Tuning a nanobody against a TetR-type protein from Bacillales

A glutamate sits among the helices at this site, its acidic side chain surrounded by lysines, tyrosines and nonpolar residues. It belongs to an HTH tetR-type domain-containing protein from Bacillales, and the binder is a nanobody (VHH). All structures and binding outcomes here are calculated, and none comes from an experiment.

Target sequence: MSPREDQQSRKQHILEAAAVLFAERGYYKTTTADVARAVGVTQPYVFHFFKSKEELYLAVLEQASKQIYYAFESVEARPEELKESLGLAFAKLLETHRNEILLVMMSYAIPEPAVREFTRQCFDVVYDRLKARFEQAGFPNPGNEASAFIGTGLVISLSESVGLSKLLPWC

Starting nanobody: QVQLVESGGGLVQAEGSLRLSCLVSGDTFNFFLMGWYRQAPGKQREFVARIFRFLEPEYADSVRGRFTISKDNSKKTLYLQMGSLQPEDTAVYYCRLHGPGDYWGQGTQVTVSS

Folding the sequences together gives this model.
Amino acid sequence: MSPREDQQSRKQHILEAAAVLFAERGYYKTTTADVARAVGVTQPYVFHFFKSKEELYLAVLEQASKQIYYAFESVEARPEELKESLGLAFAKLLETHRNEILLVMMSYAIPEPAVREFTRQCFDVVYDRLKARFEQAGFPNPGNEASAFIGTGLVISLSESVGLSKLLPWC
Amino acid sequence: QVQLVESGGGLVQAEGSLRLSCLVSGDTFNFFLMGWYRQAPGKQREFVARIFRFLEPEYADSVRGRFTISKDNSKKTLYLQMGSLQPEDTAVYYCRLHGPGDYWGQGTQVTVSS
Repeated sequence: MSPREDQQSRKQHILEAAAVLFAERGYYKTTTADVARAVGVTQPYVFHFFKSKEELYLAVLEQASKQIYYAFESVEARPEELKESLGLAFAKLLETHRNEILLVMMSYAIPEPAVREFTRQCFDVVYDRLKARFEQAGFPNPGNEASAFIGTGLVISLSESVGLSKLLPWC
Repeated sequence: QVQLVESGGGLVQAEGSLRLSCLVSGDTFNFFLMGWYRQAPGKQREFVARIFRFLEPEYADSVRGRFTISKDNSKKTLYLQMGSLQPEDTAVYYCRLHGPGDYWGQGTQVTVSS
């Protein structure tokens, strides 16, 4: 493994530890010192990759948003199966990447301007992609379908966060 | 309103290099997805490279190791450094910025002669 690949691996470990801590303690209570301690590195080492707690948090959100984007992009389904297949892809991400997915789904509640703007961009991209998928599949109101699908994702995220499964429309 | 202007295309011999630029005009350069796509004659448009704000860039397998995507925030410019060019890289190259909004450039022709 090259030195460049070792640094990329260490950066990813910091992101993973950060996602856990942000999910457990919230944005405001988590510090970069906590993240450094969890990874077994110094705080200056964390700052080598991320110039602030805010940048580290945004990087976690970017990772989660990328995973959602590609999970949906990878879905191949006939029109009548599309919503179910996209839903299963999202459910799989919650199973495999729980913390960062829940973080991006709830990031609208953090009142920091940079976080809200980044969240807006993430949902904008997902909305446009879902709308295009539903339009190509022949749905009569693809924008409404995209909004409703995102709304279902929010209900699922709430259900997972507080352990209240009766909120799920299919359960 | 956002506009994208690609430049830097042209004719180059195999094994040569080119650097494409995409100048962004508008209020913002902080897009969630920023990247390059290409379309060869008679083929579908395909992904080439994508850059993120905080994560490592991504590349299509066909260009990995030969192309490098980068950006300069102060110049509001997205770049594609293309090395070890082959005739199969001949295409119209488009920059794309998405989130907020979805914007495509008009394209710049790259022709690689054998």

Numbering runs sequentially along each chain and follows no antibody scheme. The glutamate is the target's Glu62, and the binder's CDR2 loop lies against it, making backbone hydrogen bonds from Arg53, Phe54 and Leu55. CDR1 and CDR3 reach toward the target's Gln121 and Val125. Every swap is in the binder, and each variant is compared with the reference, meaning the best design up to that point.

F31Y, in CDR1, comes out ahead in the prediction. Phe31 only grazes the target's Gln121, and Tyr31 has no lasting contact at all. The added hydroxyl may suit a position facing solvent, but the contacts do not explain the gain. Tyr31 goes into the reference.

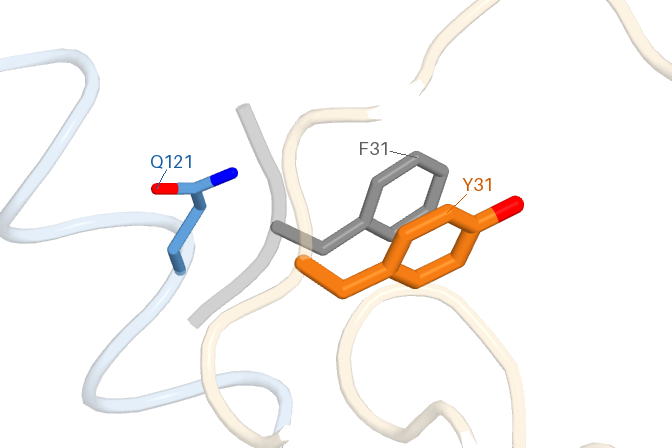
F31Y near the target's Gln121, with the old side chain in gray, the new one in orange and target residues in blue. Each close-up shows one of several predicted models, with close polar atoms joined by dashes; the text counts only contacts that most of the models share.

P100S, in CDR3, gives a large predicted loss. Pro100 just brushes the target's Gln121 and Asp124, whereas serine hydrogen bonds to Glu117 and Arg120. Elsewhere, the binder's Arg50 stops packing against the target's Tyr70. Proline restricts the backbone, so removing it may let the loop shift at a cost the new bonds cannot repay. Pro100 stays.

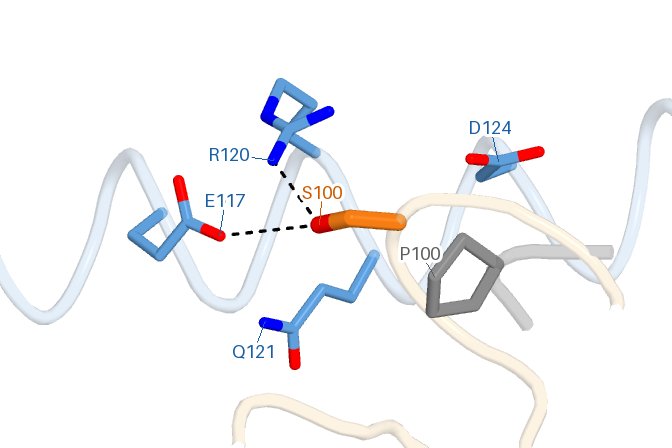
P100S with the target's Glu117, Arg120, Gln121 and Asp124.

With R53S and E56N together in CDR2, predicted affinity is much lower, and no reliable binding pose emerges. In the reference, Arg53 lies against the target's Phe118 and hydrogen bonds to Gln121, while Glu56 forms a salt bridge with Lys11. Serine lacks arginine's reach and asparagine lacks glutamate's charge, so either could be responsible. Neither is kept.

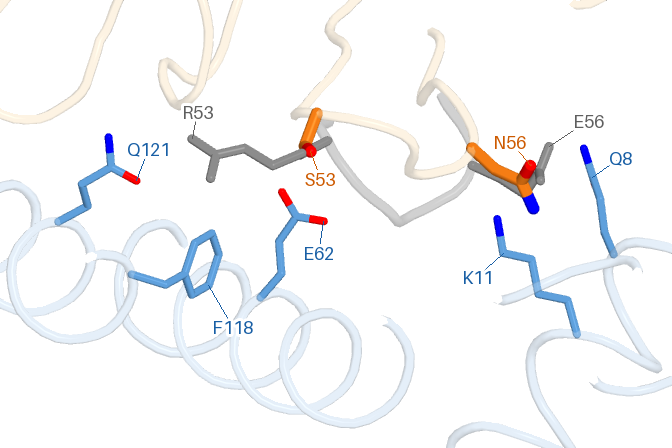
R53S and E56N laid onto the reference pose, with the target's Gln8, Lys11, Glu62, Phe118 and Gln121.

F54E is predicted to be severely damaging. The Phe54 ring rests against the target's Glu55, Leu58, Ala59 and Glu62, and its backbone bonds to Lys11 and Glu62. The variant cannot be placed with confidence, probably because a carboxylate gives up the nonpolar packing and puts negative charge between two target glutamates. The swap is dropped.

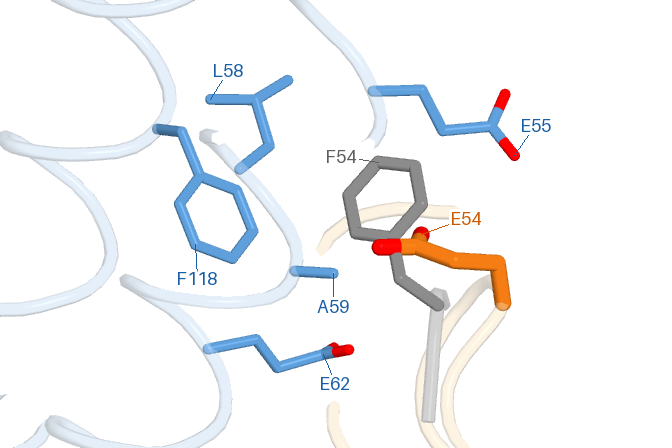
F54E laid onto the reference pose, with the target's Glu55, Leu58, Ala59, Glu62 and Phe118.

L33D, F54Y and L55I together bring a predicted gain. In CDR1, Asp33 trades leucine's packing on the target's Tyr69 and Tyr70 for a hydrogen bond to Tyr70, whose hydroxyl is a natural partner for a carboxylate. Tyr54 retains the phenylalanine's contacts and also reaches the target's Phe118. Ile55, like leucine, lies against the target's Ala59, Glu62, Gln63 and Lys66 and keeps the backbone bond to Glu62. A close approach between two positive residues, the binder's Arg96 and the target's Arg129, also disappears. No single swap can be credited, and all three enter the reference.

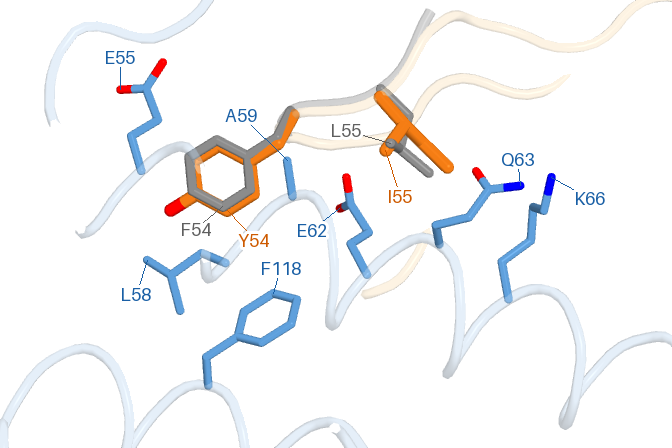
F54Y and L55I with the target's Glu55, Leu58, Ala59, Glu62, Gln63, Lys66 and Phe118.

Combining F52M, I55V and G99A puts the variant far behind in the prediction, without a dependable pose. Phe52 normally packs against the target's Glu62 and Lys66, and methionine replaces its flat ring with a flexible chain. Valine offers that same helix one carbon less than Ile55 does, and alanine adds a methyl where Gly99 in CDR3 skims the target's Val125. Any of these could contribute, and all are discarded.

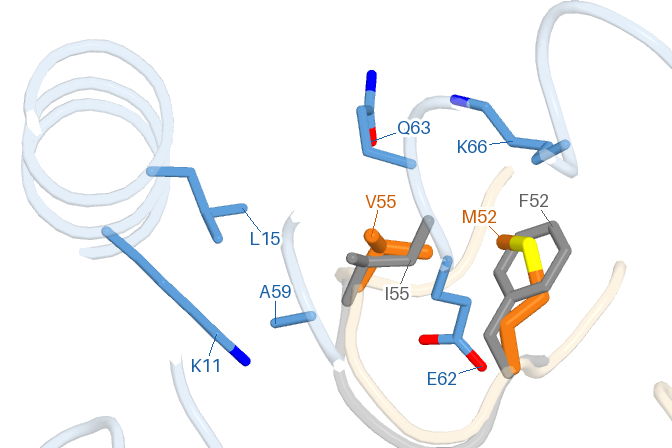
I55V and F52M laid onto the reference pose, with the target's Lys11, Leu15, Ala59, Glu62, Gln63 and Lys66.

For F32W, F52Q and H98M, the predicted effect is strongly negative, and the binding pose is uncertain. Phe32 in CDR1 sits among the target's Ser65, Lys66, Tyr69 and Val125, where tryptophan may be too bulky. Glutamine takes away the Phe52 ring, and methionine cannot reproduce the hydrogen bond from His98 in CDR3 to the target's Tyr69. The causes cannot be separated, and the reference stands.

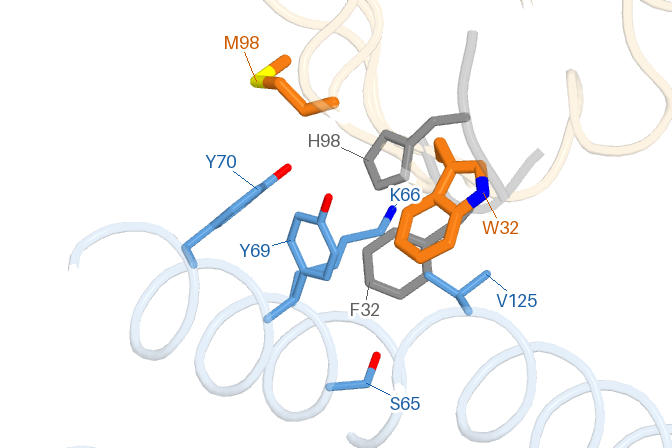
F32W and H98M with the target's Ser65, Lys66, Tyr69, Tyr70 and Val125.

P100S, now on the reference carrying Asp33, Tyr54 and Ile55, comes out behind in the prediction, though by less than before. Here proline has no steady partner, while serine touches and hydrogen bonds to the target's Asp128. The binder's Asn30 picks up contact with the target's Gln121, but Tyr54 loses its backbone bond to Lys11. In both backgrounds, then, serine gains polar contacts while CDR2 loses a contact, which suggests that proline helps set how the whole binder sits. It is retained.

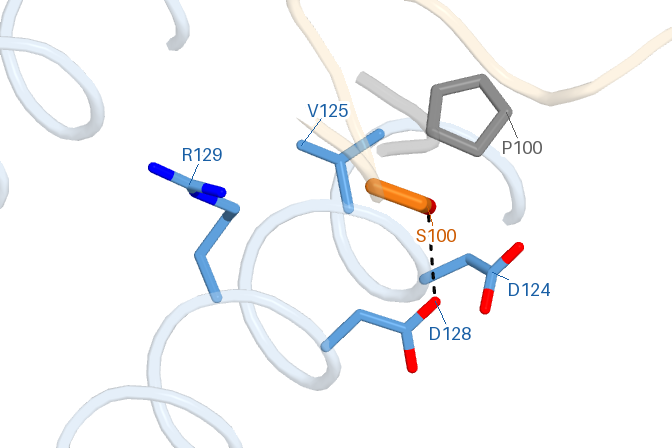
P100S with the earlier binder laid onto the variant's pose, beside the target's Asp124, Val125, Asp128 and Arg129.

F32M, R50M and I55D lower predicted affinity sharply and leave no convincing complex. The two methionines remove the ring at 32 and the hydrogen bond from Arg50 in CDR2 to the target's Tyr70. Aspartate at 55 replaces nonpolar packing with a negative charge beside the target's Glu62. Each is a plausible cost, and none of the swaps goes forward.

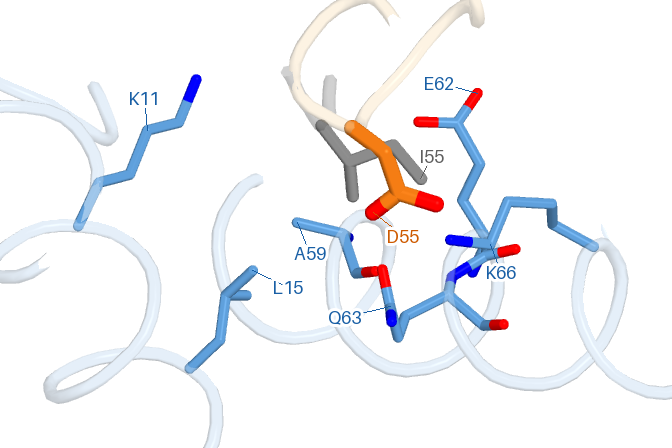
I55D laid onto the reference pose, with the target's Lys11, Leu15, Ala59, Glu62, Gln63 and Lys66.

The pair I55S and G99R also yields a large predicted loss, with the pose unresolved. Serine is probably too small and polar to cover the stretch from the target's Ala59 to Lys66 as isoleucine does, while arginine puts a long charged chain where glycine has none. Both are rejected, though their shares of the loss are unknown.

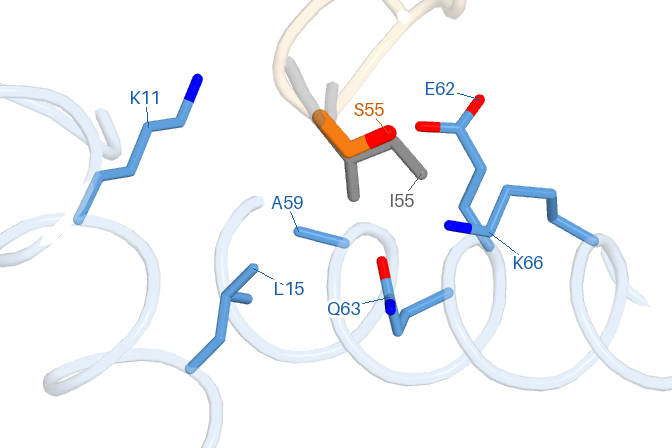
I55S laid onto the reference pose, with the target's Lys11, Leu15, Ala59, Glu62, Gln63 and Lys66.

H98L with G101R, both in CDR3, is predicted to be tolerated, with essentially no change. Leu98 loses histidine's hydrogen bond to the target's Tyr69 but still packs against it, and neither residue at 101 holds a steady contact. The binder's Arg96 gains a salt bridge to the target's Glu73 but also approaches the like-charged Arg129, which the binder's Asp102 now touches. These effects may cancel. The reference keeps His98 and Gly101.

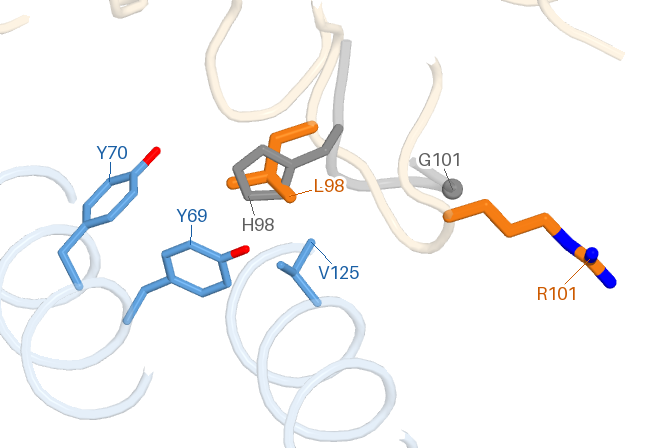
H98L and G101R with the target's Tyr69, Tyr70 and Val125.

G99T on its own falls far behind in the prediction. Gly99 has only a glancing contact with the target's Val125, yet with threonine there is no trustworthy pose. The loop may need a backbone shape that glycine adopts easily, or it may lack room for a branched side chain. Glycine stays.

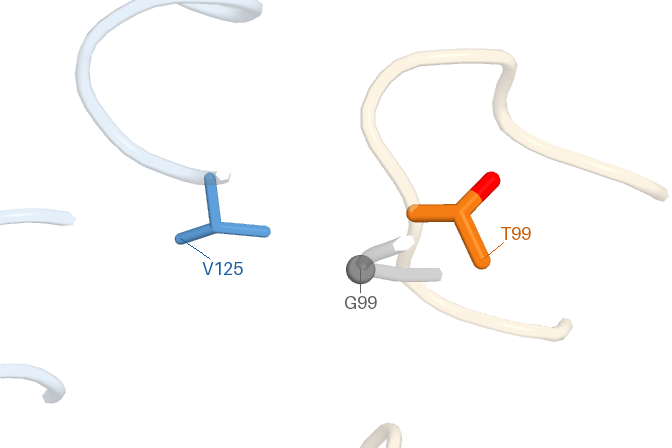
G99T laid onto the reference pose, beside the target's Val125.

The predicted effect of R50Y is strongly negative. Arg50 both lies against the target's Tyr70 and hydrogen bonds to it. Tyrosine could in principle do both, but the variant finds no well-defined pose, which suggests that arginine's flexible reach or its charge matters. Arg50 remains.

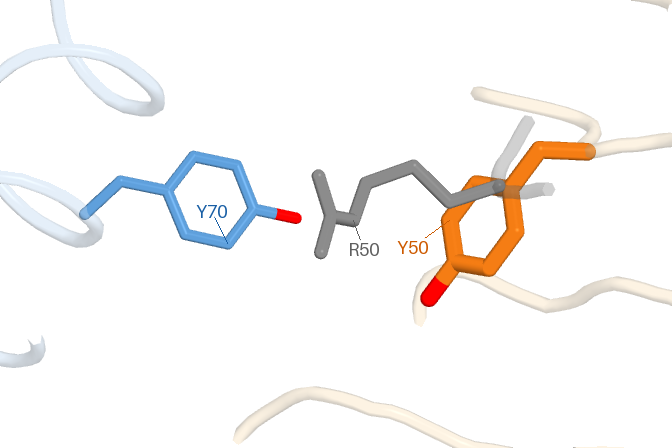
R50Y beside the target's Tyr70.

With D33L and Y54N, predicted affinity drops steeply and the pose becomes doubtful. Leucine gives up Asp33's hydrogen bond to the target's Tyr70, and asparagine removes the ring lying against Leu58, Ala59 and Phe118. Earlier references bind in the model with Leu33, so the missing ring is the likelier cause, though it is not tested alone here. Neither swap is adopted.

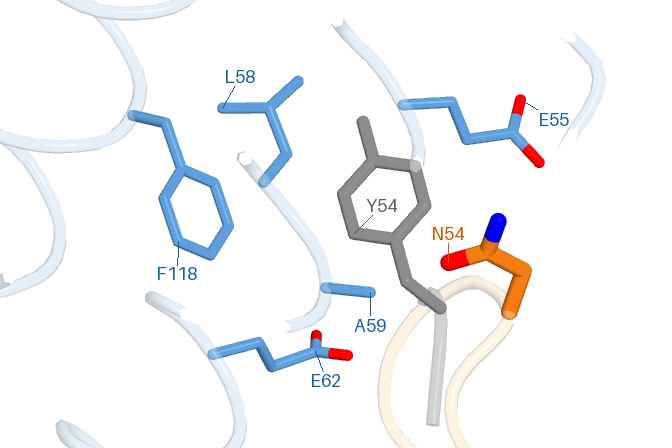
Y54N laid onto the reference pose, with the target's Glu55, Leu58, Ala59, Glu62 and Phe118.

G99S gives a predicted loss, milder than threonine's. Serine grazes the target's Val125 just as glycine does, but other contacts move. The binder's Phe32 loses its packing on the target's Ser65 and Tyr69, and Asp33 comes close to the like-charged Glu62. New contacts from the binder's Phe52 to Tyr70 and Arg96 to Glu73 apparently do not compensate. Even a small side chain at 99 seems to disturb the fit, so Gly99 is kept.

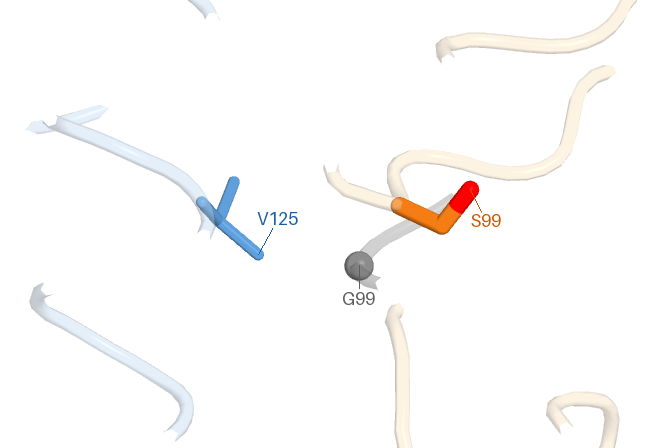
G99S beside the target's Val125.

E56D with H98L is predicted to be advantageous. The shorter Asp56 lets go of the target's Gln8 but preserves the packing and salt bridge with Lys11. Leu98 packs against the target's Tyr69, and the binder's Arg96 now supplies a hydrogen bond to that tyrosine along with a salt bridge to Glu73. Unlike in the earlier Leu98 variant, Arg96 is not seen near the target's Arg129, which may help. Neither swap is tested alone, so the gain belongs to the pair, and both join the reference.

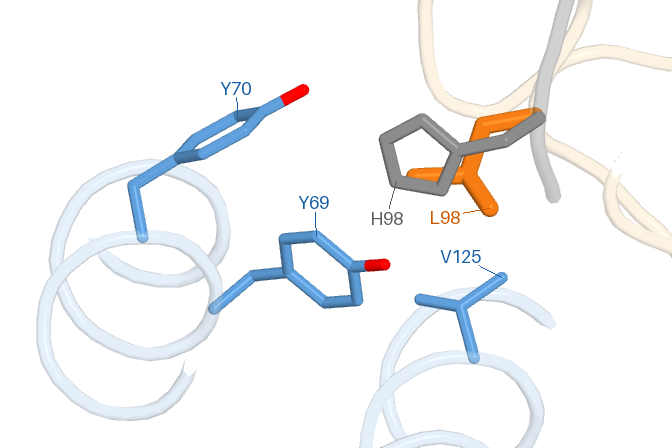
H98L with the target's Tyr69, Tyr70 and Val125.

That variant is the best overall. It carries F31Y, L33D, F54Y, L55I, E56D and H98L, has a confidently modelled interface, and comes out far ahead of the starting nanobody in the prediction.

Final nanobody: QVQLVESGGGLVQAEGSLRLSCLVSGDTFNYFDMGWYRQAPGKQREFVARIFRYIDPEYADSVRGRFTISKDNSKKTLYLQMGSLQPEDTAVYYCRLLGPGDYWGQGTQVTVSS

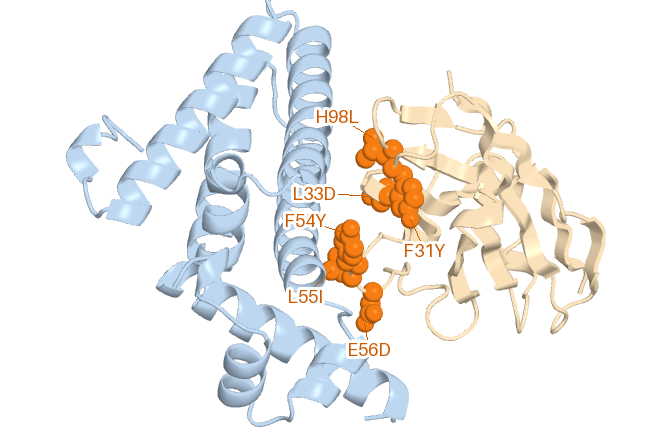
The whole final complex, with the target in pale blue, the binder in pale orange and side chains that differ from the start as orange spheres.

For this target, the predictions favor a CDR2 whose backbone bonds to Glu62 from binder positions 53 to 55, with an aromatic ring at 54, leucine or isoleucine at 55, and an acid at 56 facing the target's Lys11. Around the target's Tyr69, Tyr70 and Glu73, they favor Arg50 and the combination of Asp33, Arg96 and Leu98. Tyrosine is preferred at 31 for no clear reason. The binder's Phe32, Phe52 and Arg53 look worth keeping, although they are only ever changed alongside other residues, and its untested Glu58 holds a salt bridge to the target's Lys66.

The predictions argue against acidic or small polar side chains at 54 and 55, most directly for glutamate at 54. They also argue against replacing Gly99 or Pro100, which hardly touch the target but probably shape CDR3 so that the rest of the interface can fit.